Interviewer: The target is a carboxymuconolactone decarboxylase family protein from Actinomycetes.

Target sequence: MGRRLDFGHAAGDVYRAFIQADRALCEGPLDTRLYHLAKLRASQINQCVFCVDMHVYELKEMGETDDRLFQLVAWRESELFDARERAILAYTESATRLGDDGVPDDVWAEAARHLDEKELGALVGAVALINAFNRISVPTQNRPPIRT

Starting minibinder: SRELYERIRELALGERTPAEEVELGFLTRSIIYYLAMVADPNGDDDDDDSEEARAERQFFRELAALIEEVLAKNPDAFMLRYLLWWIRAFLAN

Co-folded model of the target and the binder:
Amino acid sequence: MGRRLDFGHAAGDVYRAFIQADRALCEGPLDTRLYHLAKLRASQINQCVFCVDMHVYELKEMGETDDRLFQLVAWRESELFDARERAILAYTESATRLGDDGVPDDVWAEAARHLDEKELGALVGAVALINAFNRISVPTQNRPPIRT
Amino acid sequence: SRELYERIRELALGERTPAEEVELGFLTRSIIYYLAMVADPNGDDDDDDSEEARAERQFFRELAALIEEVLAKNPDAFMLRYLLWWIRAFLAN
């Protein structure tokens, strides 16, 4: 019913280091809205309910529309995401699932077409970090409170 | 702590520079992460009535009241609204 482990208590120094990495990414060269968008998509793929909740609220705070939030799970078919966002989302999915070819060359090339070197490095770090948070939250059964 | 509460109050109620927007965002997310990953309102904590536990609950009661004041004037403060739900869940236990 509750959490399996209070990770931030049990591994506090590790947890705080991850939080500081998140701050560095928010203050870094990748646009923060795009950072939160990538985080939400990775969290949907990994089925991390806390992270989905969190990143939806972060995006709403930044003016994200309900339509885009509802359609993100089907972004390839949606017409609501521009070329730069699509490149970031394709990278995010490949880097989250990490199939036999890792991140395919065409996915990398398209991300590199829309991001300079520092932005691309931030995206690489962002997807690695959100997958780490997903792998903490899901196994420990960390769930948001019921709001109604 | 009192100092953290006073900083959040200062940021939440005033006009903010771009740097202060980032600071409030970070503090808000950090407290949500703390409530989600560290705090255990229903756990097996044998130190249940410590001075620290009482101070923590008082901090969250005061923070909830501040957030309610902010939301009365700005109902679209979505991250503070989300934090409020976490605080209320913590205090209910």
């Amino acid at each position: 019913m509750g959490r399996r482990l209070d990770f931030g208590h049990a591994a506090g120094d590790v947890y705080r280091a991850f939080i500081q990495a998140d701050r560095a990414l928010c203050e870094g060269p990748l646009d923060t809205r795009l950072y939160h968008l990538a985080k939400l998509r990775a969290s949907q793929i990994n089925q991390c309910v806390f992270c989905v909740d969190m990143h939806v609220y972060e995006l709403k705070e930044m003016g994200e529309t309900d339509d885009r939030l509802f359609q993100l799970v089907a972004w390839r078919e949606s017409e609501l995401f521009d070329a730069r966002e699509r490149a970031i989302l394709a990278y995010t999915e490949s880097a989250t699932r990490l199939g036999d070819d890792g991140v395919p060359d065409d996915v990398w090339a398209e991300a590199a077409r829309h991001l300079d070197e520092k932005e691309l490095g931030a995206l690489v770090g962002a997807v690695a970090l959100i997958n780490a948070f997903n792998r903490i939250s899901v196994p420990t059964q960390n769930r948001p409170p019921i709001r109604t | 702590s009192r100092e953290l509460y006073e900083r959040i109050r200062e940021l939440a109620l005033g006009e903010r520079t771009p740097a202060e927007e980032v600071e409030l965002g970070f503090l808000t997310r950090s407290i949500i992460y703390y409530l989600a990953m560290v705090a255990d309102p229903n756990g097996d904590d044998d130190d249940d009535d410590s001075e620290e536990a009482r101070a923590e609950r008082q901090f969250f009661r005061e923070l909830a009241a501040l957030i309610e004041e902010v939301l009365a004037k700005n109902p679209d403060a979505f991250m503070l609204r989300y934090l409020l739900w976490w605080i209320r869940a913590f205090l209910a236990n």

All structures and binding effects discussed here are computed, not measured.

What happens with F26W and F78W together in the binder?

Designer: The pair is predicted to strengthen binding, so this design becomes the template on which further substitutions are made. Phe26 lies against the target's Ile19 and Arg23, and Trp26 retains Arg23. Trp78 keeps the contact with target Lys60 and the backbone hydrogen bond to Glu61, while its packing shifts from Glu61 to Tyr57. The broader ring may suit that aromatic neighbor, but neither substitution can be credited alone.

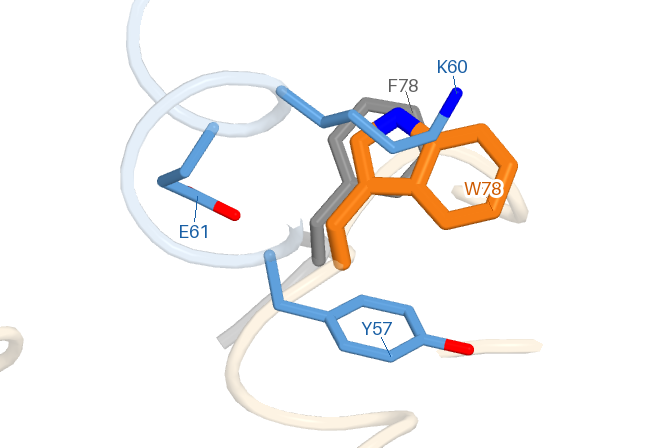
F78W beside target Tyr57, Lys60 and Glu61, with the old side chain gray, the new one orange and target residues blue. Throughout, dashed lines are the polar contacts of just the one model drawn; some don't hold up in repeat predictions, and the text doesn't count them.

Interviewer: What does I32V do?

Designer: It scores about level with the template, which stays. Ile32 reaches the target's Phe50 and Met54, and the shorter valine only Met54. Nearby hydrogen bonds rearrange: binder Tyr33 gains one to target Asp22, for instance, while binder Ala36 loses one to target Asn142. The gains and losses may cancel.

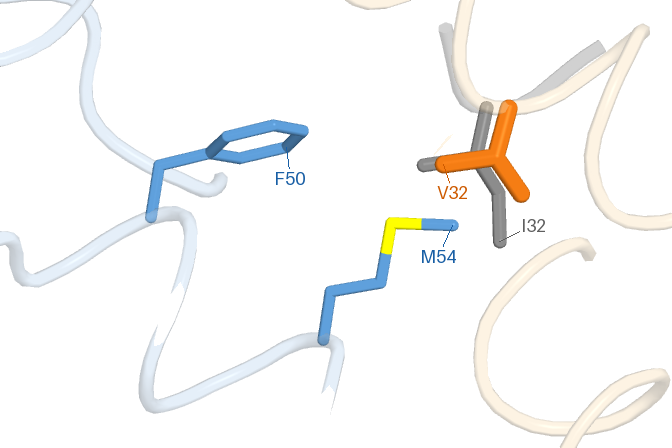
I32V with target Phe50 and Met54.

Interviewer: And Y82M?

Designer: That design is predicted to bind worse. Methionine preserves the tyrosine's contacts with target Asp53, Met54 and Tyr57 but misses Pro144. A flexible chain probably fills this space less well than a flat ring, and added contacts from binder Tyr33 and Met37 do not make up the difference.

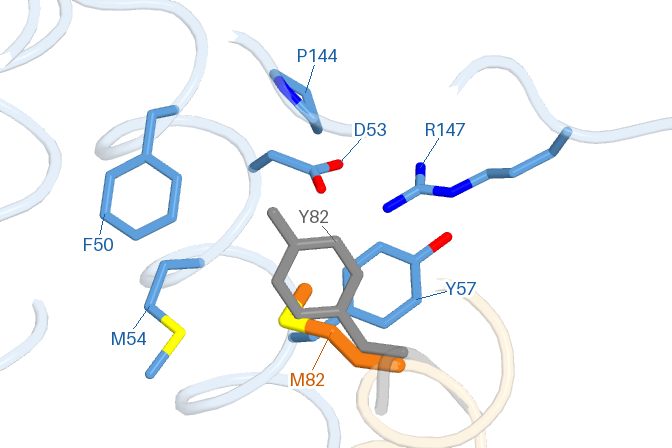
Y82M among target residues including Asp53, Met54, Tyr57 and Pro144.

Interviewer: How does D40E, in a binder loop, fare?

Designer: The prediction is essentially unchanged, so Asp40 remains. Either acid sits near the target's Asp6, and lengthening the side chain leaves that pairing of like charges in place.

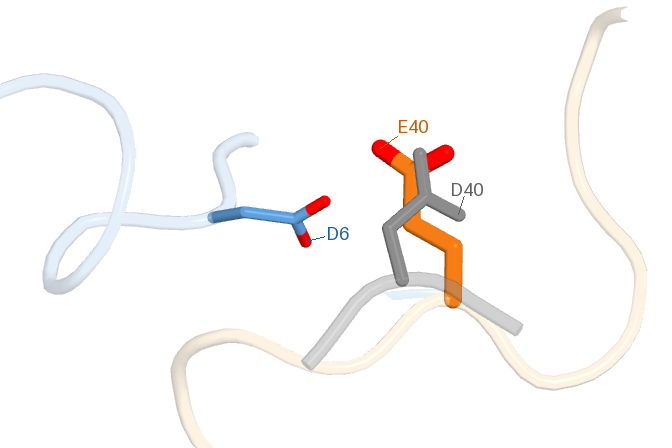
D40E with target Asp6.

Interviewer: What about Y82E?

Designer: It is strongly disfavored by the calculation. Tyr82 rests against target Asp53, Met54, Tyr57 and Pro144, but the glutamate design cannot be placed reliably on the target, so its contacts are unknown. Plausibly, losing the ring and bringing a negative charge toward Asp53 are both costly.

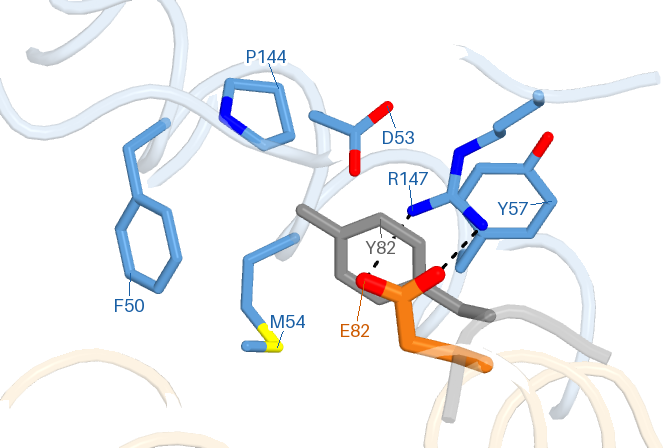
Y82E with target residues including Asp53, Met54, Tyr57 and Pro144.

Interviewer: How does A77K compare?

Designer: It comes out roughly even in the prediction and is not kept. Ala77, in a binder loop, only grazes target Glu61, whereas lysine forms a salt bridge with it. The cost of ordering a long side chain and displacing water may offset the attraction.

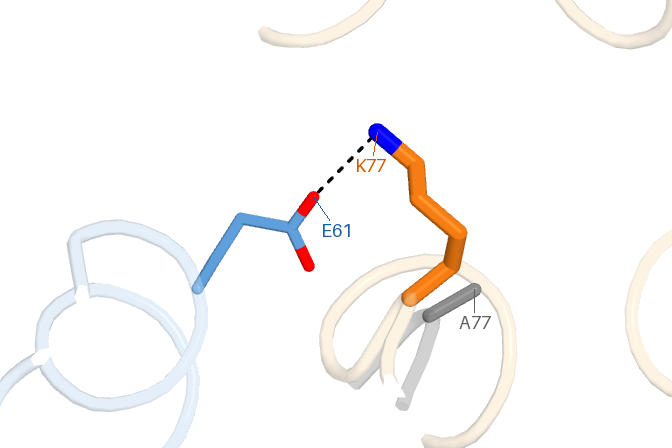
A77K with target Glu61.

Interviewer: What comes of combining Y33R and L35D?

Designer: The design scores below the template. Arg33 retains the tyrosine's contacts with target Ile19, Phe50 and Met54, adds Phe133, and leans on Tyr15 in place of a backbone hydrogen bond. Binder position 35 stays peripheral, brushing target Asp6 instead of Arg3. Backbone hydrogen bonds to target Gly8 and Asn142 disappear, although other bonds form elsewhere. A charge in such nonpolar surroundings could be the problem, but the two substitutions cannot be separated.

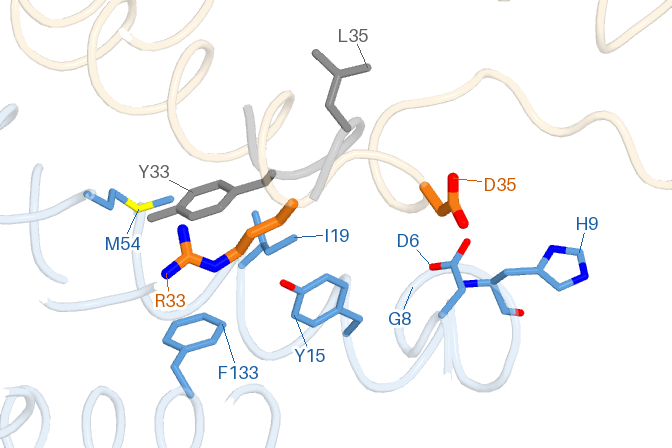
Y33R and L35D with target residues including Asp6, Tyr15, Ile19, Met54 and Phe133.

Interviewer: What is the result of M37Y?

Designer: It is predicted to bind better and joins Trp26 and Trp78 in the template. Met37, on the binder's second helix, touches target Phe7 and Tyr15 and shares a backbone hydrogen bond with Gly8. Tyr37 pairs its backbone with those of both Phe7 and Gly8, nestles among target Tyr15, Phe50, Phe133, Ile136 and Asn142, and hydrogen-bonds to Ser137. A ring with a polar tip seems well matched to a largely hydrophobic pocket containing a serine. Meanwhile, binder Tyr33 trades its contact with target Phe50 for a hydrogen bond to Asp22.

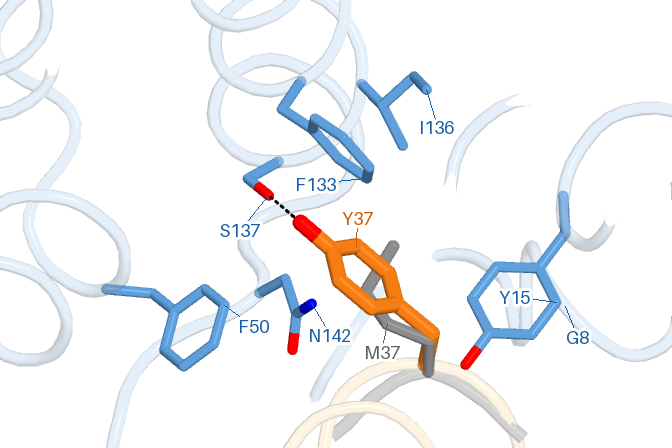
M37Y with target residues including Tyr15, Phe50, Phe133, Ile136 and Ser137.

Interviewer: And M79F together with Y82D?

Designer: They come out far behind in the prediction. Phe79 keeps most of the methionine's contacts, but both new residues lose target Met54. Asp82 still touches target Tyr57 and gains a salt bridge with Arg147, yet sits near the negatively charged Asp53. Repulsion there would agree with the Y82E result, although Phe79 may share the blame.

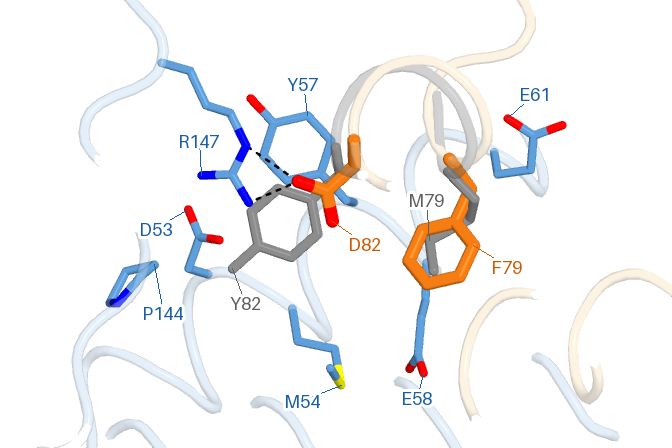
M79F and Y82D with target residues including Asp53, Met54, Tyr57 and Arg147.

Interviewer: How about Y37A with D76E?

Designer: This combination is predicted to weaken binding. Ala37 touches only target Gly8 and Tyr15, giving up the rest of the tyrosine's pocket and its hydrogen bonds. Binder loop position 76 just skims target Glu61 with either acid. The emptied pocket is the likelier cause, though this design does not isolate it.

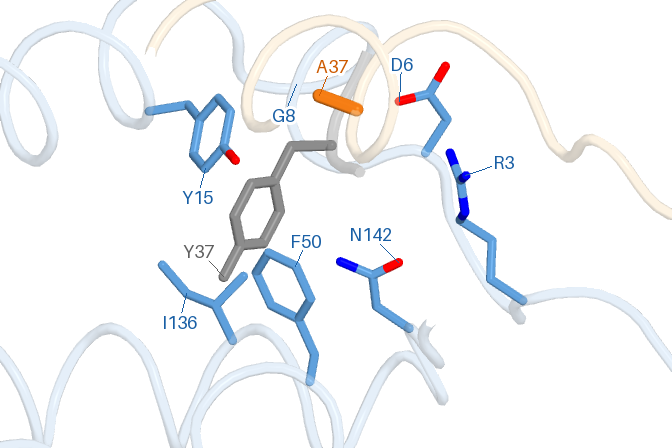
Y37A with target residues including Gly8, Tyr15, Phe50 and Ile136.

Interviewer: Where does R29Y plus Y82M land?

Designer: It scores below the template. Tyr29 keeps target Met54 and gains a contact with Ile19 and a hydrogen bond to Asp22, but forfeits the arginine's salt bridge with Glu58. Binder Tyr33 loses its own bond to Asp22, and Met82 lacks the tyrosine's contact with target Met54. Since Y82M alone is disfavored on an earlier template, the effect of R29Y remains uncertain.

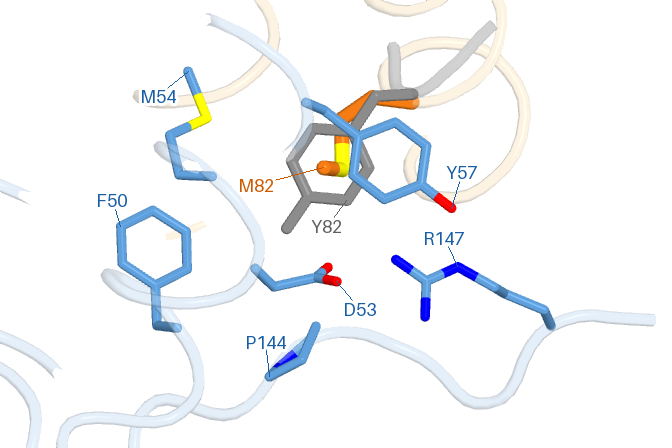
Y82M with target residues including Phe50, Asp53, Met54 and Tyr57.

Interviewer: What does W26D do?

Designer: The design is predicted to bind far worse. In the current template, Trp26 covers target Ile19 and Arg23, whereas aspartate makes no consistent contact. An acid might seem a natural partner for Arg23, but this patch apparently needs a broad side chain that can lie across it.

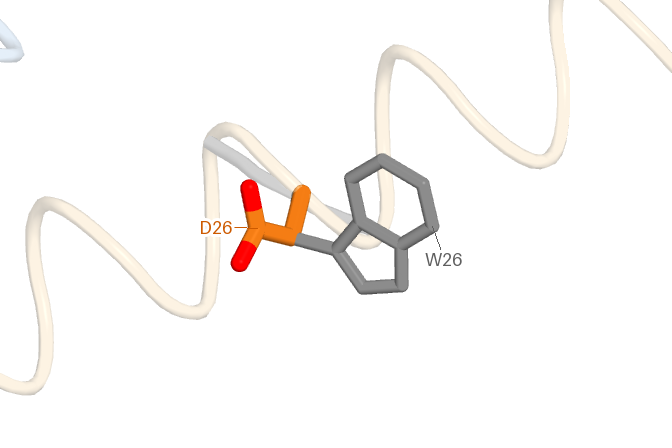
W26D, with the old binder overlaid on the new pose and no target residue near enough to draw.

Interviewer: And F90S?

Designer: The calculation shows no real preference, and Phe90 stays. Serine loses the ring's contact with target Met1, while binder Pro41 picks up target Arg3. A contact with the very end of the target chain may simply contribute little.

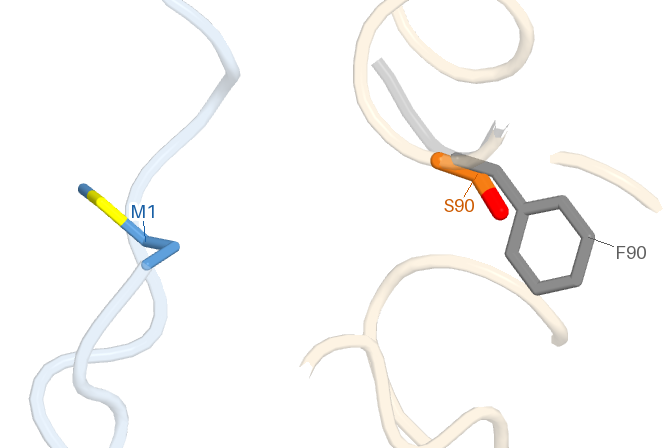
F90S with target Met1.

Interviewer: What happens with W78Y?

Designer: It scores about the same, so the template keeps Trp78. Tyrosine retains the contacts with target Lys60 and Glu61, including the backbone hydrogen bond, but loses Tyr57. That suggests reaching Tyr57 from here is not essential, and cautions against using it to explain the result of F26W with F78W.

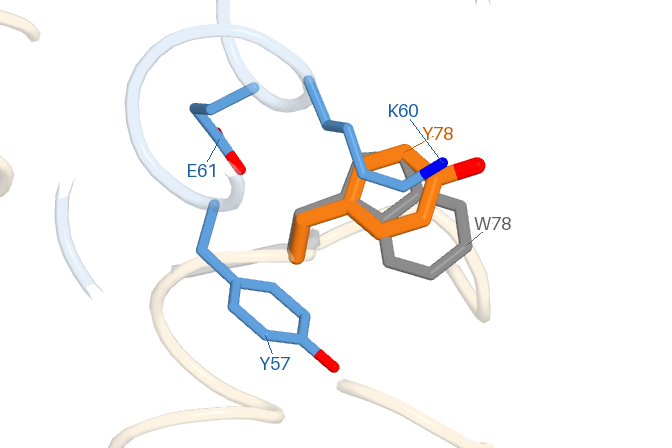
W78Y with target Tyr57, Lys60 and Glu61.

Interviewer: How does Y82K fare?

Designer: It is disfavored by the calculation. Like tyrosine, lysine lies along target Asp53, Met54 and Tyr57, and it even adds a salt bridge with Asp53, though binder Ile32 loses target Phe50. Taken together, the variants at position 82 suggest that removing the ring carries a cost and introducing an acid increases it.

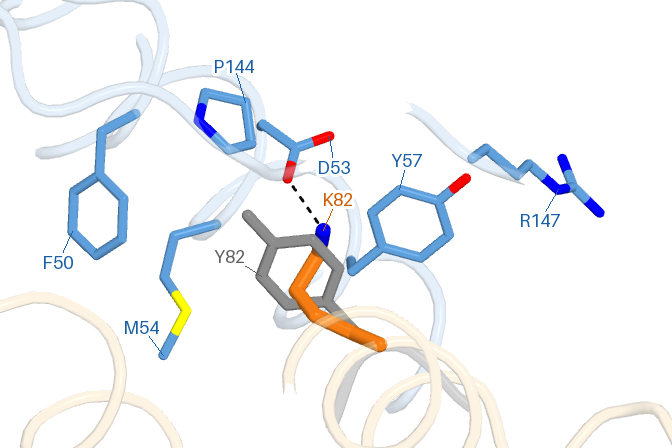
Y82K with target residues including Phe50, Asp53, Met54 and Tyr57.

Interviewer: Which design is best overall?

Designer: The one carrying F26W, M37Y and F78W. It is predicted to bind far better than the starting design, and its interface is modelled with confidence.

Final sequence: SRELYERIRELALGERTPAEEVELGWLTRSIIYYLAYVADPNGDDDDDDSEEARAERQFFRELAALIEEVLAKNPDAWMLRYLLWWIRAFLAN

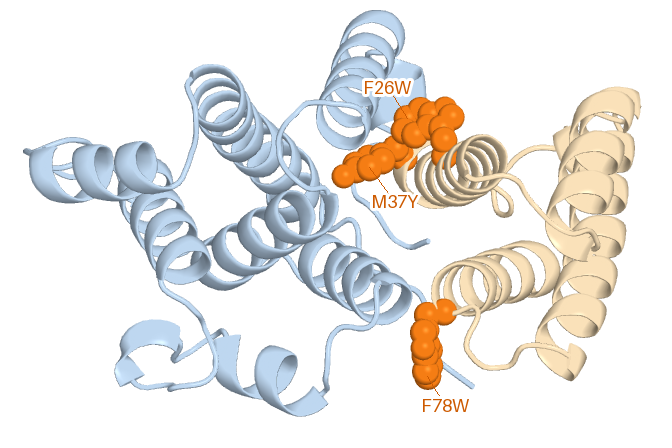
The whole final complex, with the target pale blue, the binder pale orange and side chains that differ from the start as orange spheres.

Interviewer: What does this target want from a binder?

Designer: The predictions favor aromatic and other nonpolar side chains along the binder's second and fourth helices, supported by well-placed polar contacts.

On the second helix, they favor tyrosine at 37, filling the pocket by target Phe133 and Ile136 and bonding to Ser137, and a large ring at 26 over target Ile19 and Arg23. Between these, binder Arg29, Ile32 and Tyr33 gather around target Met54, with Arg29 pairing with target Glu58 and Tyr33 with target Asp22. Backbone hydrogen bonds from binder Ala36, Tyr37 and Ala39 hold the target's N-terminal segment.

On the fourth helix, tyrosine at 82 is favored over every replacement tried, lying against target Asp53, Met54 and Tyr57. Position 78 accepts tryptophan or tyrosine. Binder Met79, Trp85 and Trp86 extend the modelled interface, though their individual contributions are untested.

The predictions argue against acids at 26 or 82 above all. Alanine at 37 and arginine at 33 also look unfavorable, though each appears only alongside another substitution. The substitutions tried at 32, 40, 77 and 90 make little difference, and no design that adds a salt bridge comes out ahead in the prediction, so a well-seated ring should not be traded for a charge pair here.